# A minibinder against a DUF3788 family protein

The starting design is a 64-residue minibinder that sets a helix, a loop and part of its β-sheet against a DUF3788 family protein from Chloroflexota. All structures and binding outcomes described here come from computation, not from experiment.

Target sequence: MGQPCFFGDKCQMIWVDDFWYSVSGGDSVSEFGCTLKEGFSMAISYFTDKSMQPVAREIESVLGSAFPLWESLVGYLAENYQMDRDLSYGGKNYGWNLWYRKSGKALVSLYPQSGSFVAQVVLGKEQVEKALALELGAKVGGMLRDTPQLHDGKWLFIPVTTEEEVRDVEQLLLLKRRPLKTKPGK

Starting binder sequence: MKFTFKLKNEREAYRLFYELTKEFPDPDSIQIYVDDNIVIVYLADEFEDTVLEFKDGKLEVYKR

This is the structural model for those sequences.
């Protein structure tokens, strides 16, 4: 996993020689506190095997009770944005994900999980400032505040299990890209 | 544009990742995956003529 992982309180990152590393700390301080990379990396997607690209029915099955939430966000994207989308394989640490972009510019990536999904939203510094003024739910608002600022922004990996969290993701997307206008006469 | 780099180890992969985020500060213009010693990079279409080279820990970016 090349970016910091802030999926709850599951990892810490340190800056060493211009690199971010996952750490597992004991009582003592170490300048290079990386111990077990596999222990700090999470497969974000349920589907981690490059040779086994999932089909829609498999994604639905894995999502289970989260499928209506997934459909809500996918529908929102289809109705409000004209985006290209593909299943993309991000390596064993990311897995298969649904990547939304326009002219190669990313909007959001969706990672299926068992009974849930993760929405990856990356916000630049100015967008973070605007997002902090939004009335976001406790989880997404907390993630926004607690995620470290990198050179290119905050990389948010938002677990979605509620309708409120779907709405929070939608609000963040508005900061990244304006929705399409509604067609006249429709 | 998709690029795939196979580096000698994971440390070099993370070094490339860092250099990419410095060179492409608009996070929407680049998607990066690090899979052990492999780095997969997608650039926005505006960079269709871009060449990326990573040598001796240094990223070089130029147009064809």
């Amino acid at each position: 996993m090349g970016q910091p992982c802030f999926f709850g309180d599951k990892c810490q990152m340190i800056w060493v020689d211009d690199f971010w590393y996952s750490v597992s700390g004991g009582d003592s301080v170490s300048e290079f506190g990386c111990t077990l990379k596999e222990g700090f990396s999470m497969a974000i997607s349920y589907f981690t095997d490059k040779s086994m690209q999932p089909v829609a029915r498999e994604i639905e099955s894995v999502l289970g009770s989260a499928f209506p939430l997934w459909e809500s966000l996918v529908g929102y994207l289809a109705e409000n944005y004209q985006m290209d989308r593909d299943l993309s394989y991000g390596g064993k640490n990311y897995g298969w994900n649904l990547w939304y972009r326009k002219s190669g510019k990313a909007l959001v990536s969706l990672y299926p999980q068992s009974g849930s999904f993760v929405a990856q939203v990356v916000l630049g510094k100015e967008q973070v400032e605007k997002a902090l003024a939004l009335e976001l739910g406790a989880k997404v608002g907390g993630m926004l505040r607690d995620t470290p600022q990198l050179h290119d922004g905050k990389w948010l990996f938002i677990p979605v299990t509620t309708e409120e969290e779907v709405r929070d993701v939608e609000q963040l997307l508005l900061l990244k890209r304006r929705p399409l206008k509604t067609k006249p006469g429709k | 544009m998709k690029f795939t780099f196979k580096l000698k180890n994971e440390r070099e992969a993370y070094r490339l990742f860092y250099e990419l985020t410095k060179e492409f500060p608009d996070p929407d213009s680049i998607q990066i995956y690090v899979d052990d010693n492999i780095v997969i990079v997608y650039l926005a279409d505006e960079f269709e003529d871009t060449v990326l080279e990573f040598k001796d820990g240094k990223l070089e970016v130029y147009k064809r």

On the binder's helix, Tyr18 rests on target Trp15 and His151, and Glu10 forms a salt bridge with target Lys37. In the loop that follows, Asp26 and Asp28 pair with target Lys105 and Lys176. The second strand then runs along the target, with Gln31 on target Trp99, Tyr33 against target Gly90 and Tyr94, and Asp35 beside target Lys92.

Each candidate is made from the template, the best design so far, and compared with it. All changes are in the binder.

## Ser29→Lys

Ser29→Lys lowers predicted affinity. In the template, this loop serine hydrogen-bonds to target Lys105. The candidate has no reliable bound model, so its contacts are unknown, but a long, positive side chain beside a target lysine plausibly brings repulsion and crowding. The starting design remains the template.

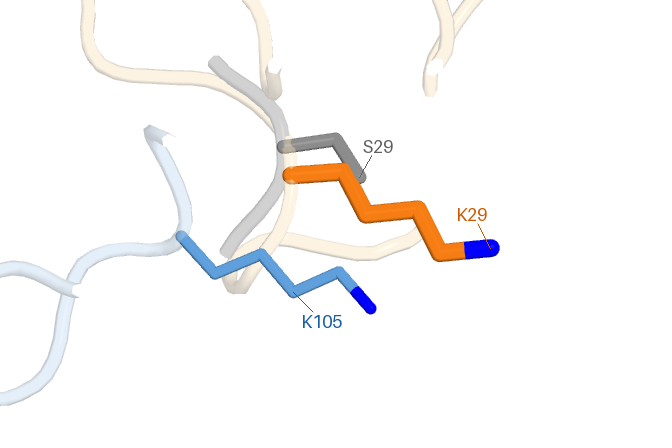
Ser29→Lys beside target Lys105, with the old side chain in gray, the new one in orange and target residues in blue. Dashes in these pictures mark polar contacts in a single prediction; some don't hold up in repeat predictions, and the text doesn't count them.

## Tyr33→Val + Glu46→Lys

The pair Tyr33→Val + Glu46→Lys is predicted to impair binding. Tyr33 lays its ring against target Gly90 and Tyr94 and hydrogen-bonds to target Asn97, while Glu46, in a loop, only grazes target Lys105. The candidate cannot be placed on the target with confidence. Valine lacks the tyrosine's reach and hydroxyl, and Lys46 puts like charges close together, so either could be responsible. Neither is kept.

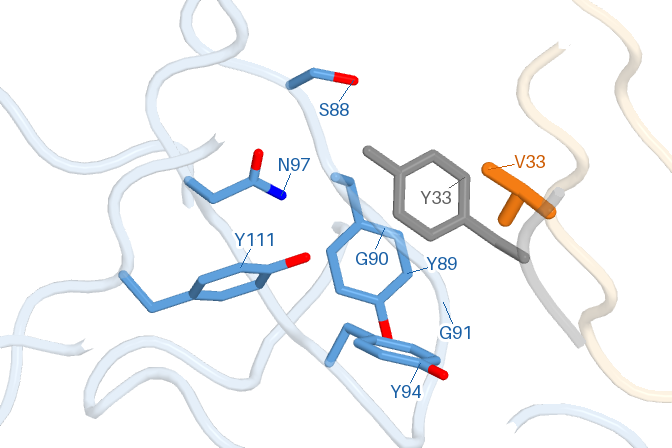
Tyr33→Val, with target residues including Gly90, Tyr94 and Asn97.

## Arg15→Thr

With Arg15→Thr, predicted affinity is essentially unchanged. Neither side chain at this helix position makes a lasting contact with the target, which may explain why losing both length and charge matters so little. The template keeps its arginine.

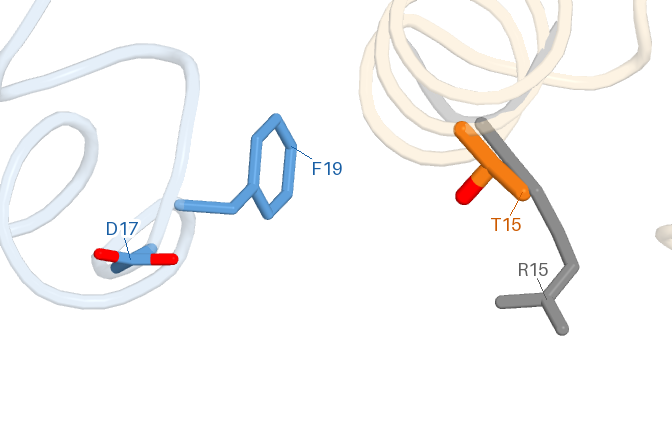
Arg15→Thr near target Asp17 and Phe19.

## Thr4→Val + Val51→Ile

Thr4→Val + Val51→Ile leaves predicted affinity about where it was. The positions lie on the first and fourth strands, and neither engages the target before or after. Both changes preserve the β-branched shape that suits a strand, but they are not carried forward.

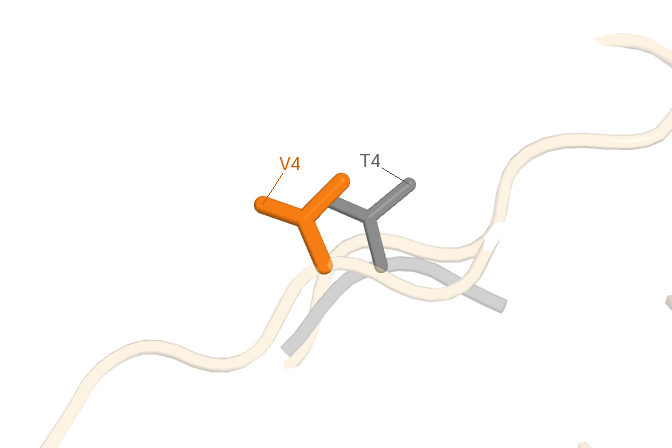
Thr4→Val, with no target residue close enough to draw.

## Glu19→Leu + Glu60→Lys

Predicted affinity rises with Glu19→Leu + Glu60→Lys. Neither position, one on the helix and one on the fifth strand, holds a steady contact with the target in either design. Elsewhere, binder Asp28 stops packing against target Lys105. These contacts do not explain the gain; an effect on the binder's fold or overall charge is possible. The candidate becomes the template, with both changes.

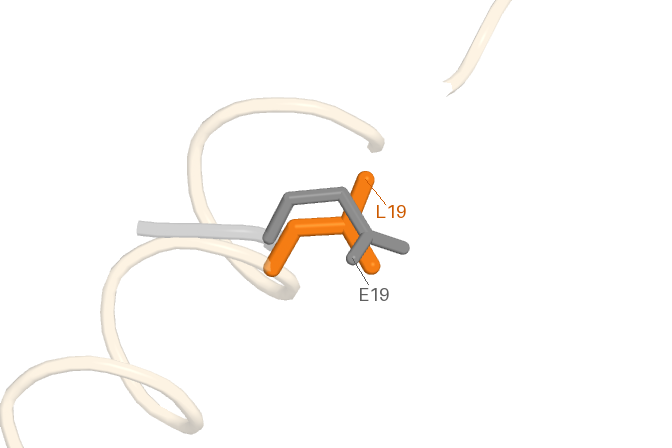
Glu19→Leu, with no target residue within drawing range.

## Glu10→Leu + Phe17→Leu

Together, Glu10→Leu + Phe17→Leu are computed to be unfavorable. In the current template, Glu10 merely brushes target Ser22, whereas Phe17 packs from the helix onto target Leu150 and Trp155. The candidate yields no dependable pose. Losing the ring from that hydrophobic patch seems the likelier cause, although the two changes cannot be separated here. Both are dropped.

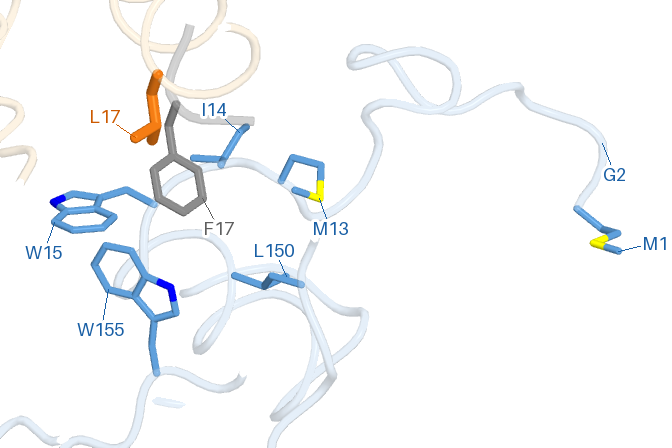
Phe17→Leu, with target residues including Trp15, Leu150 and Trp155.

## Phe17→Ile

Predicted affinity falls sharply with Phe17→Ile alone. The phenylalanine again starts out against target Leu150 and Trp155, and no convincing complex emerges without it. Isoleucine is hydrophobic too, but it is shorter, not flat, and branched near the backbone, which suits a helix less well. Taken with the leucine candidate, this suggests that the site needs the size and shape of an aromatic ring. Phe17 stays.

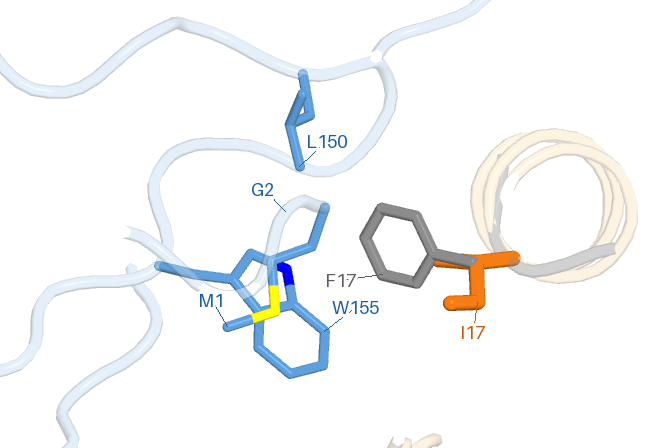
Phe17→Ile laid onto the template's pose, with target Met1, Gly2, Leu150 and Trp155.

## Arg15→Thr + Tyr33→Gly

For Arg15→Thr + Tyr33→Gly, predicted affinity is much lower. Arg15 has only a glancing contact with target Phe19, while Tyr33 covers target Gly90 and Tyr94 and bonds to target Asn97. The candidate's placement is uncertain. Since Arg15→Thr was neutral on the earlier template, suspicion falls on the glycine, which removes the whole side chain and tends to destabilize a strand. The template stands.

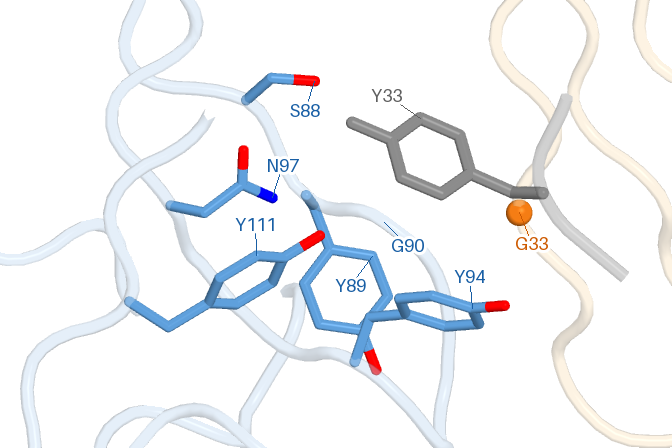
Tyr33→Gly, with target residues including Ser88, Gly90, Tyr94 and Asn97.

## Asp28→Gln + Tyr33→Met

Asp28→Gln + Tyr33→Met is predicted to impair binding severely. Asp28 forms a salt bridge with target Lys176 and a backbone-to-backbone hydrogen bond with target Ala106; Tyr33 sits as before. No trustworthy pose is found for the candidate.

Glutamine cannot supply the negative charge, and methionine has neither a flat ring nor a hydroxyl to offer target Asn97. Every candidate lacking Tyr33 has fared poorly, which points to its importance, though each also carried a second change. Neither change is adopted.

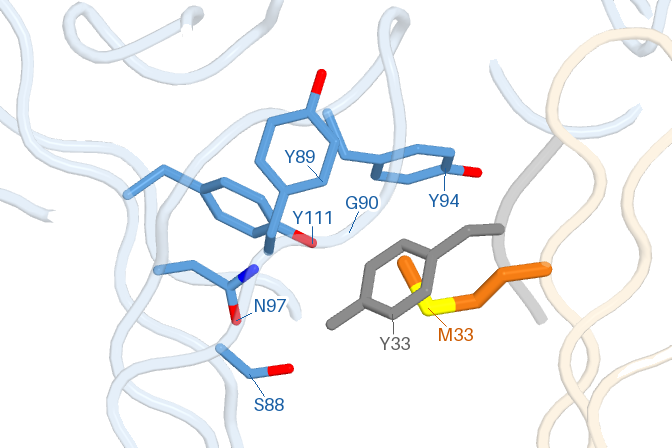
Tyr33→Met, with target residues including Gly90, Tyr94 and Asn97.

## Glu10→Gln + Arg15→Tyr

Glu10→Gln + Arg15→Tyr makes little difference to predicted affinity. Position 10 trades a faint contact with target Ser22 for equally faint ones with target Leu36 and Lys37. Tyr15 loses the arginine's light touch on target Phe19, and binder Asp28 packs against target Lys105 again. Both changed positions appear to lie at the rim of the interface, where neither charge seems essential. The template is retained.

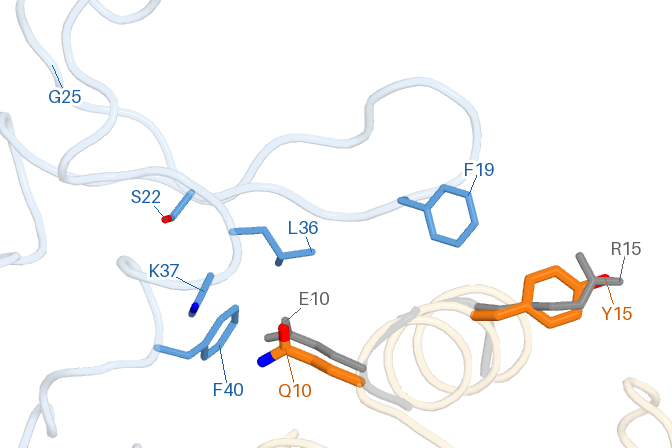
Glu10→Gln + Arg15→Tyr, with target residues including Phe19, Ser22, Leu36 and Lys37.

## Glu10→Asp + Asp36→Pro

Predicted affinity holds roughly level with Glu10→Asp + Asp36→Pro. The shorter acid at position 10 skims target Phe19 instead of Ser22, and the loop proline is as loosely associated with target Asn93 as the aspartate was. The binder shifts on the target, but these contacts are marginal before and after, consistent with tolerant positions. The changes are set aside.

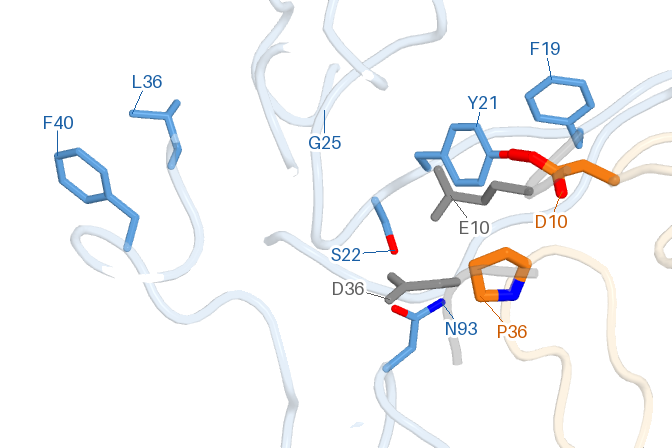
Glu10→Asp + Asp36→Pro, with target residues including Phe19, Ser22 and Asn93.

## Arg15→Lys + Ala44→Asp

With Arg15→Lys + Ala44→Asp, predicted affinity is lower. Lys15 lightly touches target Trp15 and Trp20 in place of Phe19. Asp44 preserves the alanine's packing on target Gly104 and Lys105 and adds a salt bridge to that lysine. Elsewhere, binder Phe17 reaches target Phe6, Asp28 packs on target Lys105, and Gln31 hydrogen-bonds to target Gln120.

However, the neighboring binder residue, Asp45, loses both its packing and its backbone hydrogen bond with target Ser103. As position 15 has tolerated other side chains, one reading is that Asp44 disturbs this loop at a cost the new salt bridge does not repay. The candidate is discarded.

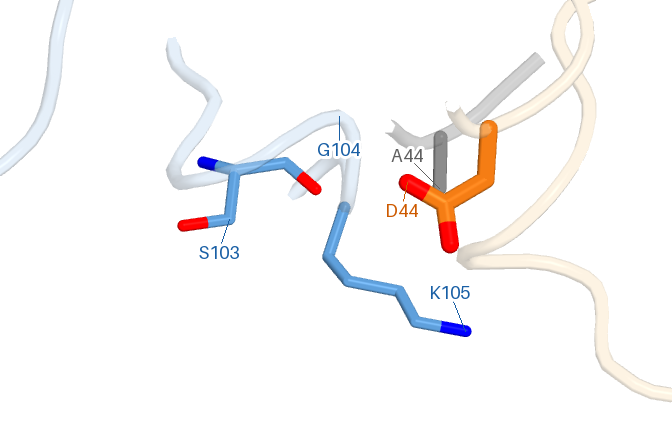
Ala44→Asp beside target Ser103, Gly104 and Lys105.

## Phe47→Tyr + Lys55→Glu

The combination Phe47→Tyr + Lys55→Glu is computed to be favorable. Position 47 is in a loop and position 55 on the fourth strand, and neither has a persistent target contact before or after. The interface offers no explanation, and neither change can be credited alone. Both enter the template.

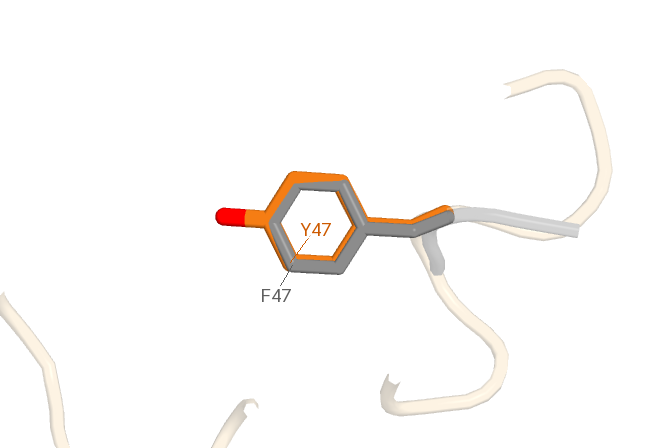
Phe47→Tyr, with no target residue near enough to show.

## Glu46→Gln

Glu46→Gln causes predicted affinity to fall. In this template, Glu46 forms a salt bridge with target Lys105, which the glutamine only just reaches. The pose also shifts, and binder Asp36 loses a hydrogen bond to target Asn93. Because the two side chains are nearly the same size, the missing negative charge is the likely cause, in keeping with the earlier loss when Lys46 accompanied Val33. The glutamate is kept.

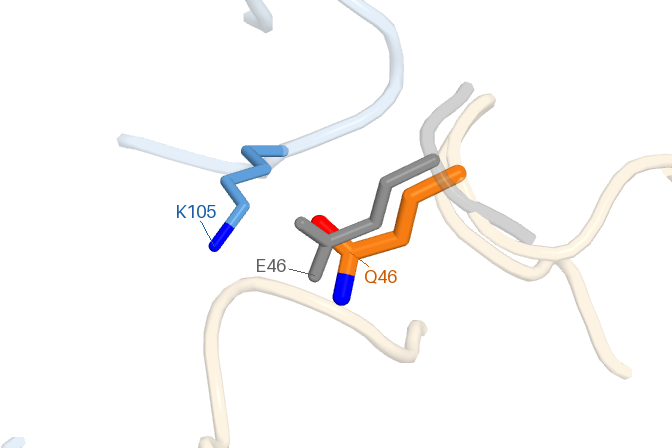
Glu46→Gln next to target Lys105.

## Ile30→Leu

Predicted affinity is much higher with Ile30→Leu. The isoleucine, on the second strand, has no steady target contact, whereas the leucine packs against target Trp155. Binder Thr21 also gains packing on target Leu150, and Gln31 a hydrogen bond to target Gln120, while Pro27 leaves target Asp152 and Ala44 leaves target Gly104.

Leucine has the same atoms as isoleucine but branches farther from the backbone. That shape probably lets it meet the tryptophan and extend the hydrophobic patch that binder Phe17 already uses. This candidate becomes the template.

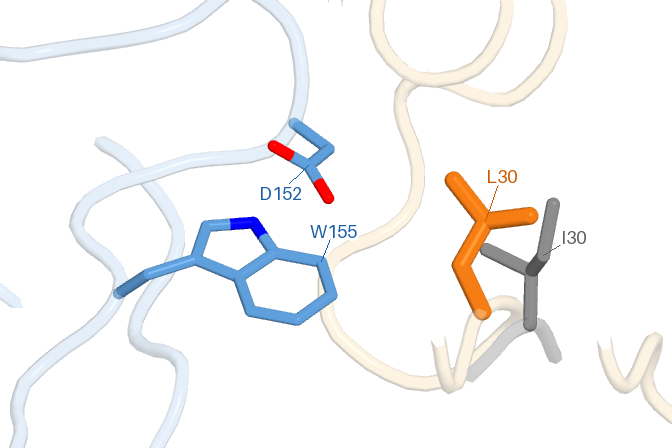
Ile30→Leu with target Asp152 and Trp155.

## Thr4→Val + Lys6→Glu

Thr4→Val + Lys6→Glu is predicted to impair binding. Both positions are on the first strand, away from the target in either design, yet the interface changes. Binder Leu30 comes off target Trp155, Thr21 comes off target Leu150, and Tyr33 loses a hydrogen bond to target Ser88, while Ser29 regains its bond to target Lys105.

The lost packing may account for the decline, though how these distant changes cause it is unclear. Val4 was part of a neutral pair earlier, which hints at Glu6 without isolating it. Neither is carried forward.

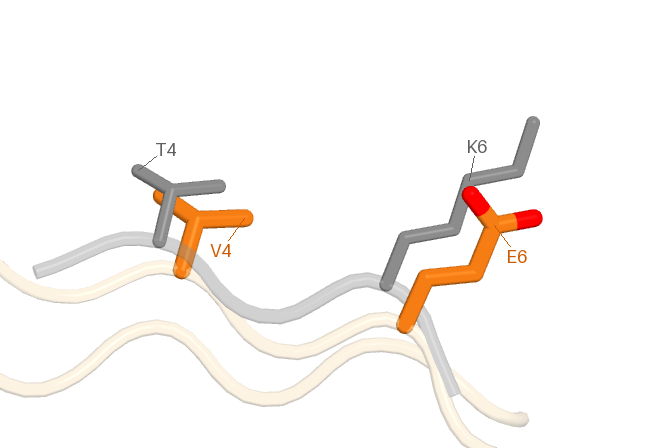
Thr4→Val + Lys6→Glu, with no target residue close enough to appear.

## The final design

The best design overall is the Ile30→Leu candidate, carrying Glu19→Leu + Ile30→Leu + Phe47→Tyr + Lys55→Glu + Glu60→Lys. Its predicted affinity is much higher than that of the starting design, and its interface is modelled with confidence.

Final binder sequence: MKFTFKLKNEREAYRLFYLLTKEFPDPDSLQIYVDDNIVIVYLADEYEDTVLEFEDGKLKVYKR

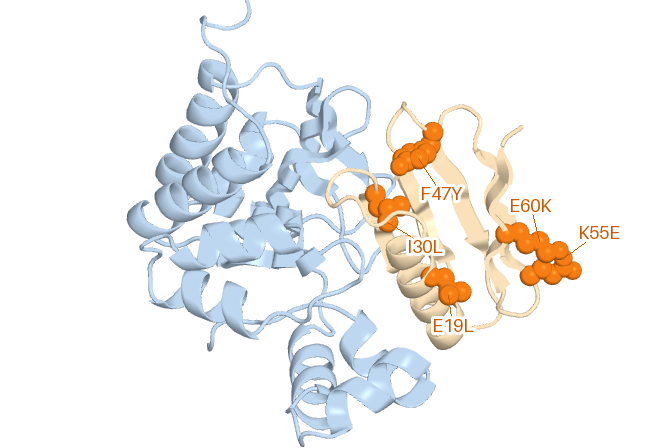
The whole final complex, with the target in pale blue, the binder in pale orange and side chains that differ from the start as orange spheres.

## What the target wants from a binder

The predictions favor well-shaped hydrophobic packing around target Trp155 and Leu150, with an aromatic ring at binder position 17 and leucine at 30, joined by Ile32 and Thr21. They also favor keeping Tyr33, whose ring covers target Gly90 and Tyr94 and which hydrogen-bonds to target Ser88 and Asn97. Binder Tyr18 near target Trp15 and His151, and Gln31 and Tyr42 on target Trp99, add further packing but were never varied.

Around target Lys105 and Lys176, the predictions favor acidic side chains at binder positions 26, 28 and 46, with the most direct evidence for Glu46. An additional acid does not necessarily help: a small residue at 44, with the Asp45 backbone still bonded to target Ser103, appears preferable.

The changes to avoid are lysine near target Lys105, aliphatic replacements for Phe17, and loss of the Tyr33 ring. Binder positions 10, 15 and 36 look more tolerant. Positions away from the interface still deserve attention, since paired changes there move predicted affinity in both directions.